# Editing a nanobody against a methyltransferase

We start with a nanobody resting against a mostly helical patch of a methyltransferase from leotiomyceta, possibly a single domain of that protein. Every structure here is computed, and so is every judgment of binding; nothing is measured.

Target sequence: MLLKGELHVAPITKPRRVLDLGTGTGIWAIDFAEVPPNCRFEIDDFEQPWSYSQPFDFIHGRELEGAIRDHDRLFQQAFENLNPKGWFEMSTIEVNTYSDDRSHLKATSMLESVKHLHAGSKMFGKDMASVVSWKEKMENAGFTKVKEAIFKLPQSPWPKDPKLKELGRYHQLNMLEAMPTYSYALFTRMLGWDRIQIEALLVGVRHELKDLSNHLYSKVHIVYGQKPE

Starting nanobody: QVQLQESGGGLVQPGGSLRLSCAASGSISRILAAGWYRQVPGKERELVATITSDDSTRFADSARGRFTISRGNAKNTVYLQMNNLKPEDTAVYYCWSIASPSNLKKTWGQGTQVTVSS

The binder's CDR3 loop supplies most of the interface. Its W96, I98 and K106 gather around the target's I196 and Q197, and K106 forms a salt bridge with target D194. Binder L104 lies against W193, Q197 and L201, while P101 and S102 meet the target helix bearing E112. In CDR2, T52 and D54 rest on target V203, and R58 pairs with target E199.

We compare each variant with the best design so far, which we call the parent.

## N103T and K105E

We begin in CDR3 with N103T and K105E, and the variant is a poorer predicted binder. In the parent, N103 has no steady partner and K105 only grazes target Q197. The variant cannot be placed reliably, so the contacts explain little, and we cannot blame either edit alone.

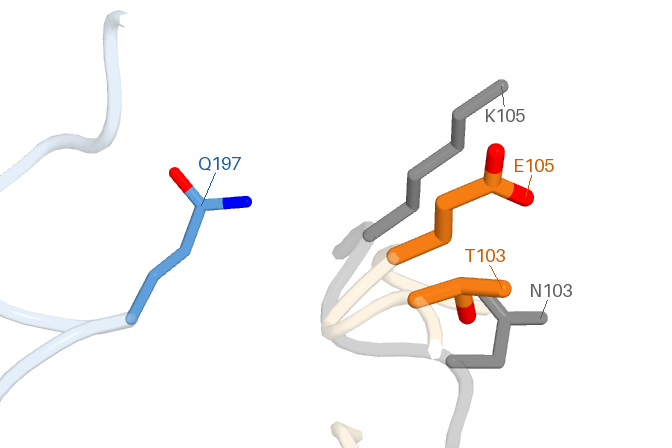
N103T and K105E near target Q197, with old side chains in gray, new ones in orange and target residues in blue. Each close-up shows one of several predicted models, with close polar atoms joined by dashes; some don't hold up in repeat predictions, and the text doesn't count them.

## L104F

L104F, also in CDR3, is predicted to bind far better. Like leucine, phenylalanine contacts the target's W193 and L201 and makes a backbone hydrogen bond to Q197. It trades packing against Q197 for S109, E112 and A200, so the larger side chain may better fill the space between the two helical stretches.

Elsewhere, CDR1 joins in, with R30 on target H207 and L32 on target A200 and G204. Binder T52 leaves V203, and P101 leaves S109 and E112. This variant becomes the parent.

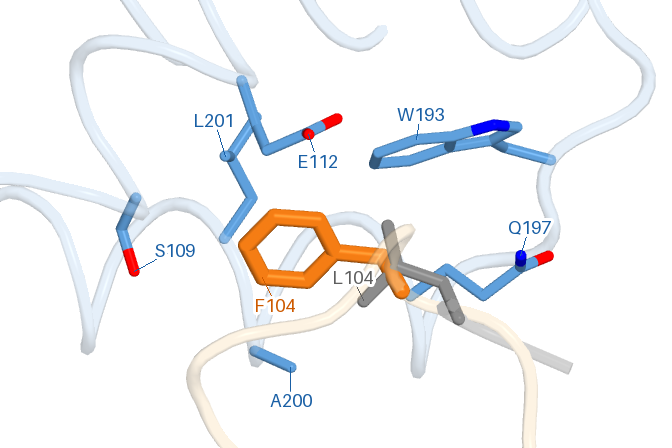
L104F among target S109, E112, W193, Q197, A200 and L201.

## I98L

Now take I98L in CDR3, which scores far below the parent. Isoleucine sits against the target's I196, Q197 and A200, whereas with leucine no dependable arrangement emerges. The two are isomers, so this spot probably cares about where the side chain branches.

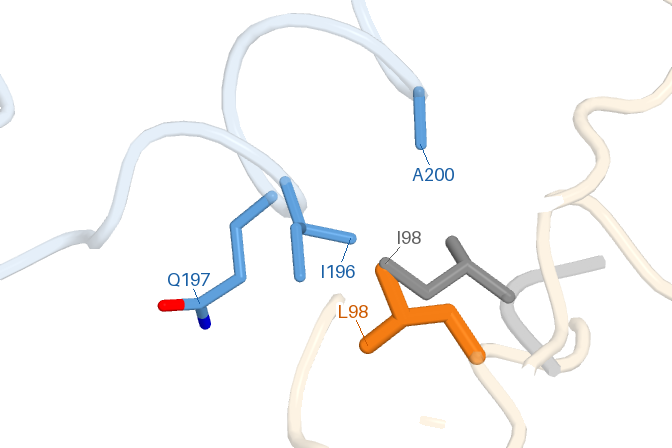
I98L beside target I196, Q197 and A200.

## L32S

In CDR1, L32S makes binding less likely, by the model. Leucine covers target A200 and G204, small residues that leave room for a hydrophobic partner to approach the helix. Serine, short and polar, only brushes A200. Binder R30 and S53 also lose target H207, and new hydrogen bonds to target T108 and K115 apparently do not compensate.

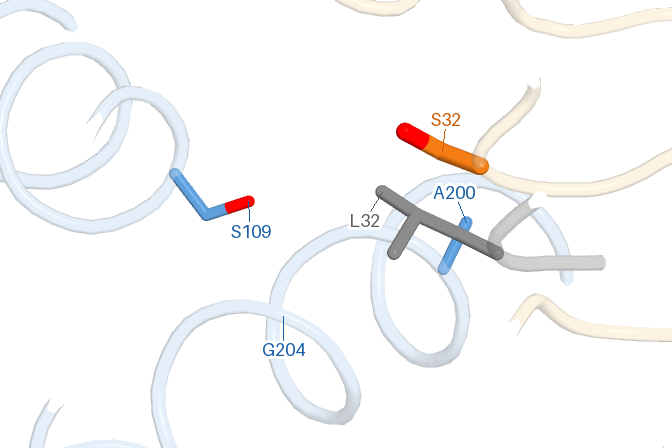
L32S with target S109, A200 and G204.

## S53T and F104V

Combining S53T in CDR2 with F104V in CDR3 gives a far poorer predicted binder. In the parent, S53 hydrogen-bonds to target H207, and F104 spans from target S109 to L201. The variant's placement is uncertain. Valine may be too short for that span, but threonine could also contribute to the loss.

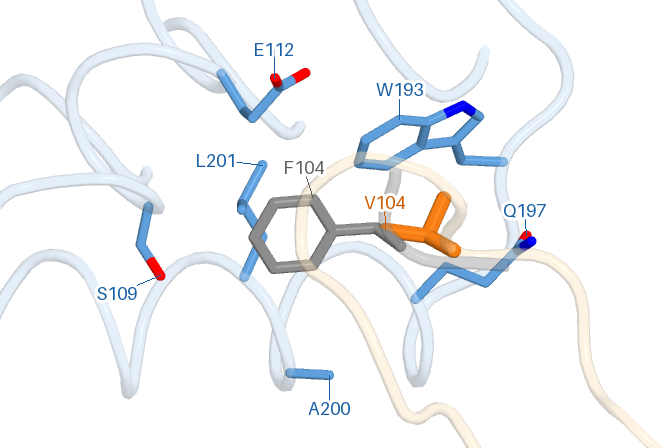
F104V among target S109, E112, W193, Q197, A200 and L201.

## L32I and T52I

With L32I in CDR1 and T52I in CDR2, the nanobody is predicted to bind worse. I52 gains a hydrophobic contact with target V203, where threonine has no steady one. But I32 keeps A200 without G204, and the binder's contacts with target H207 disappear. A local gain can accompany an overall loss, though we cannot separate these edits.

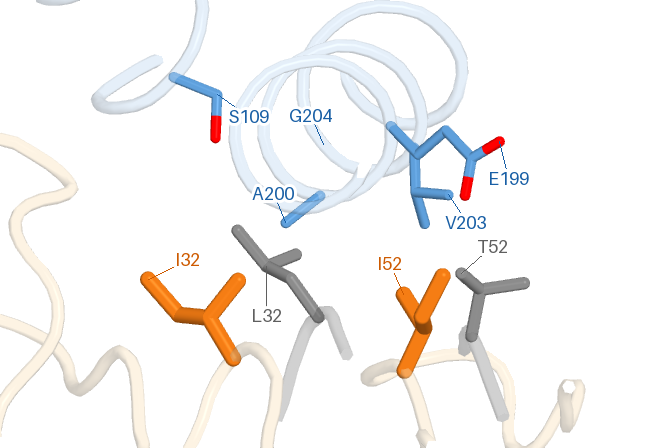
L32I and T52I with target S109, E199, A200, V203 and G204.

## R58T

R58T, in CDR2, scores about level with the parent. Arginine leans on target R195, which provides packing but brings positive charges together. Threonine gives up both, while binder T50 picks up target I196. These effects may cancel, and we keep R58.

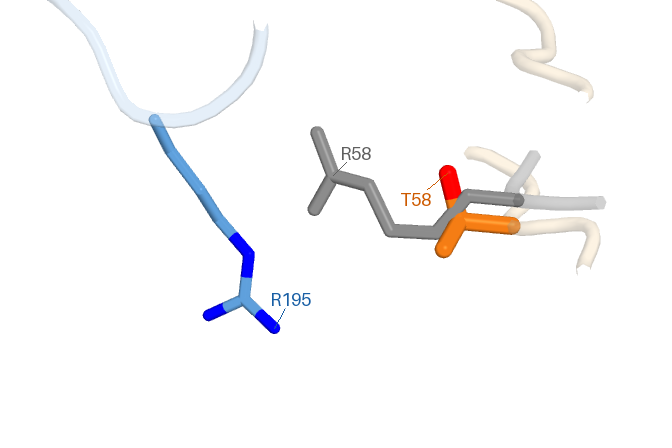
R58T near target R195.

## L32V and D54M

Next come L32V in CDR1 and D54M in CDR2, and the pair scores far below the parent. There, L32 covers target A200 and G204, and D54 rests on the neighbouring V203. Both edits thus face one stretch of helix, but without a trustworthy model of the variant we cannot see what gives way.

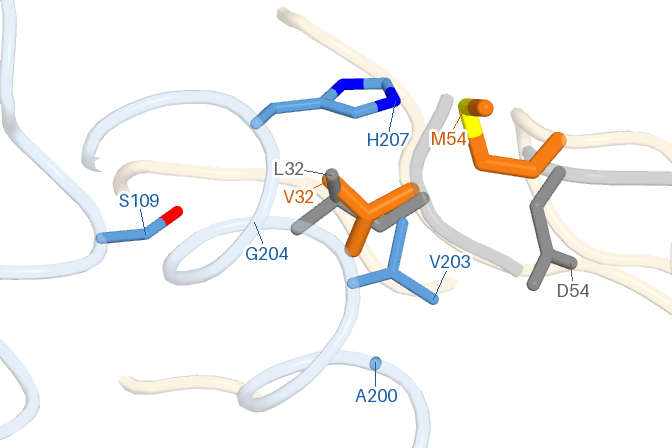
L32V and D54M with target S109, A200, V203, G204 and H207.

## L32F and N103L

L32F in CDR1 with N103L in CDR3 is far less likely to bind, by the model. F32 only skims target T108, S109 and A200, losing leucine's close fit. Binder position 103 stays marginal, just reaching target E112. Binder R30 finds a salt bridge with E208, but both it and S53 leave H207. The ring may suit this shallow spot poorly, although N103L could share the blame.

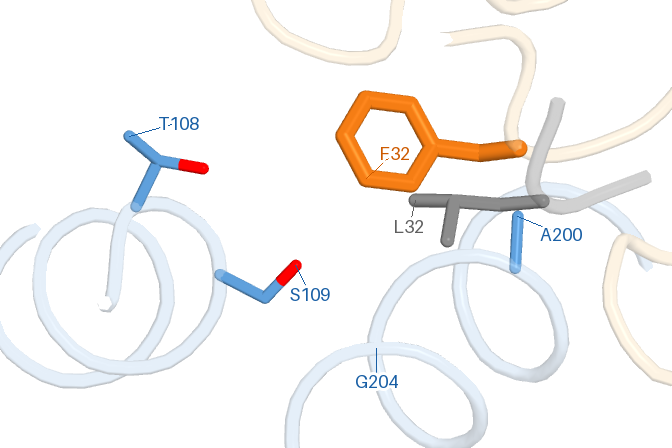
L32F with target T108, S109, A200 and G204.

## F104M

Back in CDR3, F104M is predicted to bind about as well as the parent. Methionine keeps target W193, L201 and the backbone hydrogen bond to Q197, while binder P101 takes over S109 and E112. Contacts with target G204 and H207 drop away.

Notice that these contacts resemble those of the starting leucine, so they do not explain the tie. Perhaps a long hydrophobic side chain matters more than a ring. F104 stays.

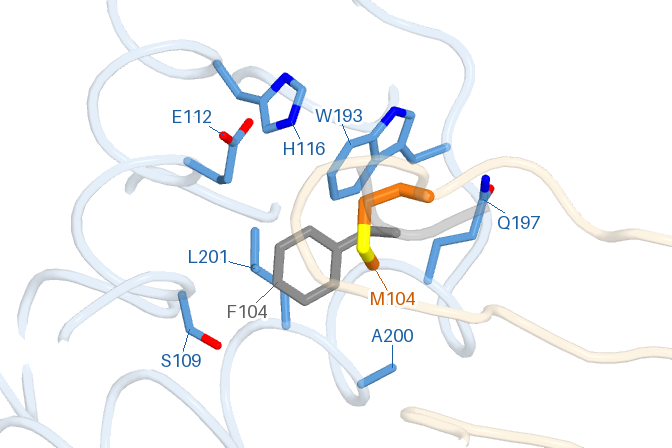
F104M among target S109, E112, H116, W193, Q197, A200 and L201.

## L32V

L32V on its own is a poorer predicted binder. The shorter valine hardly reaches target A200 and misses G204, and the H207 contacts go again, although binder T52 regains V203. Being hydrophobic seems insufficient here without leucine's length and shape. The drop is smaller than with D54M included, suggesting that D54M adds a cost in that pair.

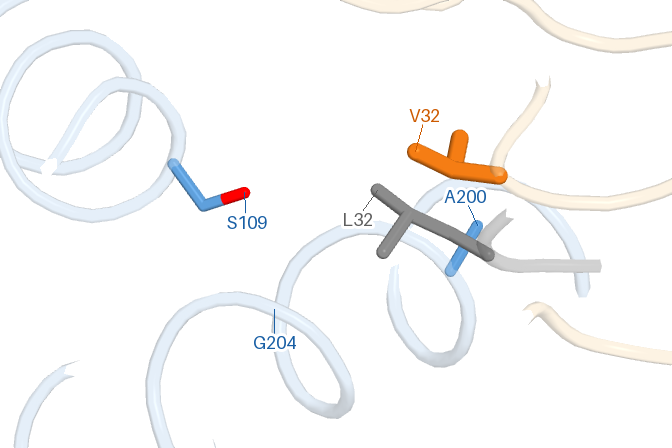
L32V with target S109, A200 and G204.

## S102G and K105E

Two CDR3 edits, S102G and K105E, together score above the parent. Their own contacts hardly change: position 102 still grazes target E112, and position 105 still grazes Q197. The gains lie elsewhere, as binder T50 meets I196 and F104 reaches H116.

Glycine's backbone freedom or the reversed charge might let the loop settle differently. We cannot credit either alone, and K105E also appears in our first, poorer variant. Both edits carry forward into the new parent.

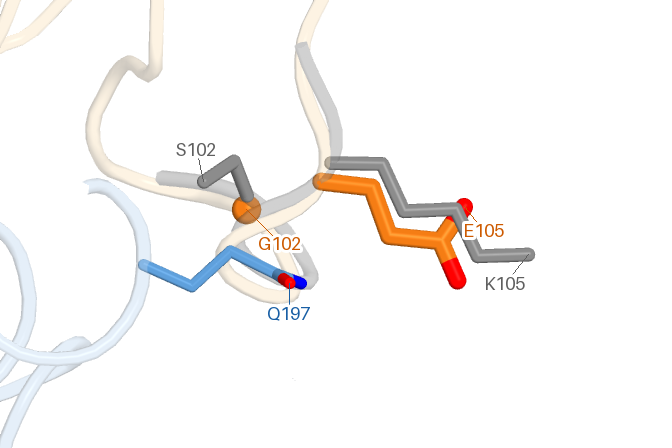
S102G and K105E, with target Q197.

## P101L

P101L, in CDR3, is predicted to bind worse than this new parent. Proline and leucine both rest on target T108, so the contacts offer no explanation. Proline restricts the backbone, and the loop may benefit from that restraint.

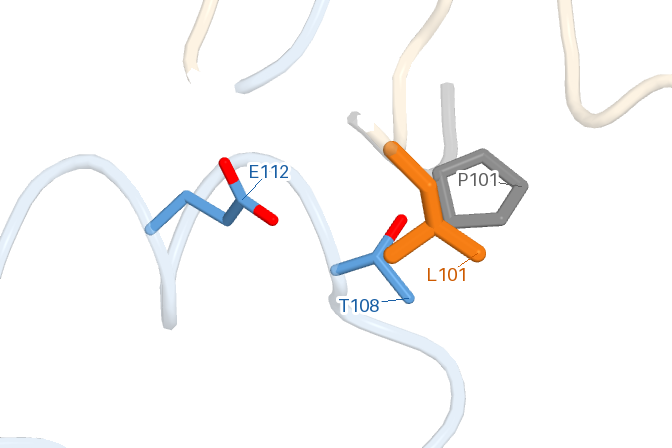
P101L near target T108 and E112.

## S53N and I98G

S53N in CDR2 plus I98G in CDR3 makes a far poorer predicted binder. The parent's S53 hydrogen-bonds to target H207, and its I98 covers I196, Q197 and A200. The variant finds no convincing position on the target. Removing the isoleucine side chain plausibly leaves a gap, consistent with the sensitivity seen in I98L, but S53N may matter too.

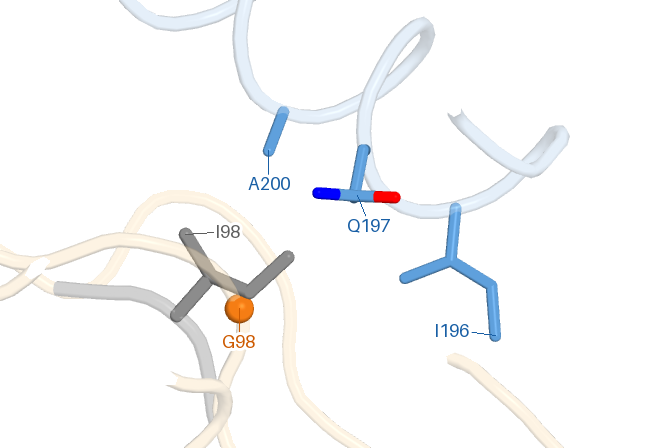
I98G, with the variant laid onto the parent's pose, beside target I196, Q197 and A200.

## P101F

P101F scores below the parent. Phenylalanine loses proline's contact with target T108 and finds no steady replacement. Binder N103 gains contacts with K115 and H116, but R30, T50 and R58 lose their packing against the target. As with leucine, a bulkier side chain seems a poor exchange for proline's compact ring.

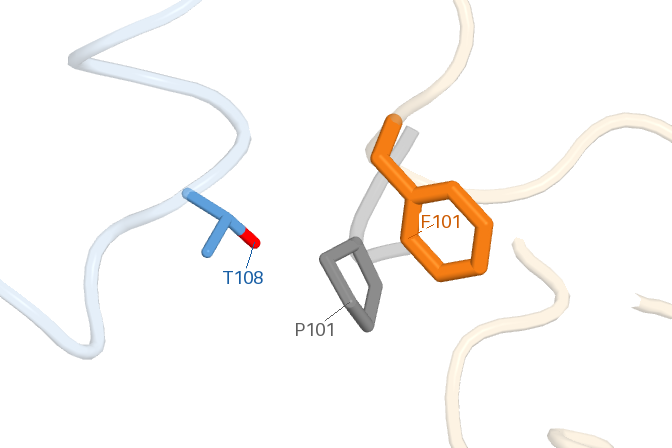
P101F near target T108.

## R58S

In CDR2, R58S leaves predicted binding about unchanged. In this parent, arginine forms a salt bridge with target E199 while lying against the like-charged R195. Serine engages neither. Since threonine also ties, arginine probably offers little net benefit here. The parent stays as it is.

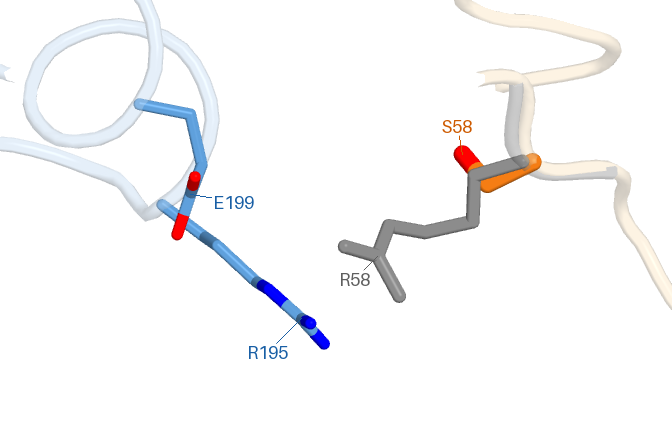
R58S near target R195 and E199.

## The design with L104F, S102G and K105E

Our best design overall carries L104F, S102G and K105E. It is predicted to bind far better than the start, with moderate confidence in the modelled interface.

Final nanobody: QVQLQESGGGLVQPGGSLRLSCAASGSISRILAAGWYRQVPGKERELVATITSDDSTRFADSARGRFTISRGNAKNTVYLQMNNLKPEDTAVYYCWSIASPGNFEKTWGQGTQVTVSS

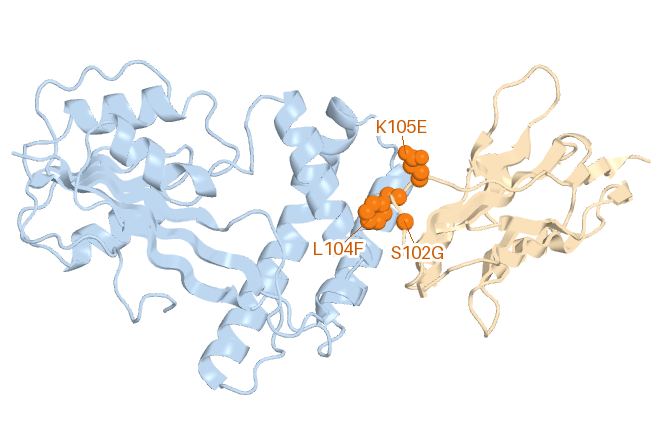
The whole final complex, with the target in pale blue, the binder in pale orange and the side chains changed by L104F, S102G and K105E as orange spheres.

So what does this target want? The predictions favor closely fitted hydrophobic side chains along its helix from I196 to G204. Binder position 104 does best with a long hydrophobic residue against target W193 and L201, phenylalanine and methionine faring similarly. Isoleucine is preferred at binder position 98, leucine at 32 and proline at 101. Glycine at 102 and glutamate at 105 are supported only as a pair.

Around that core, the model places binder W96 on I196, K106 in a salt bridge with D194, and R30 and S53 against H207, though none of these is tested alone. Binder position 58 tolerates small polar residues.

The predictions argue against shortening L32, putting bulky residues in place of P101, and assuming that similar hydrophobic residues are interchangeable: on this surface, even I98L carries a large predicted cost.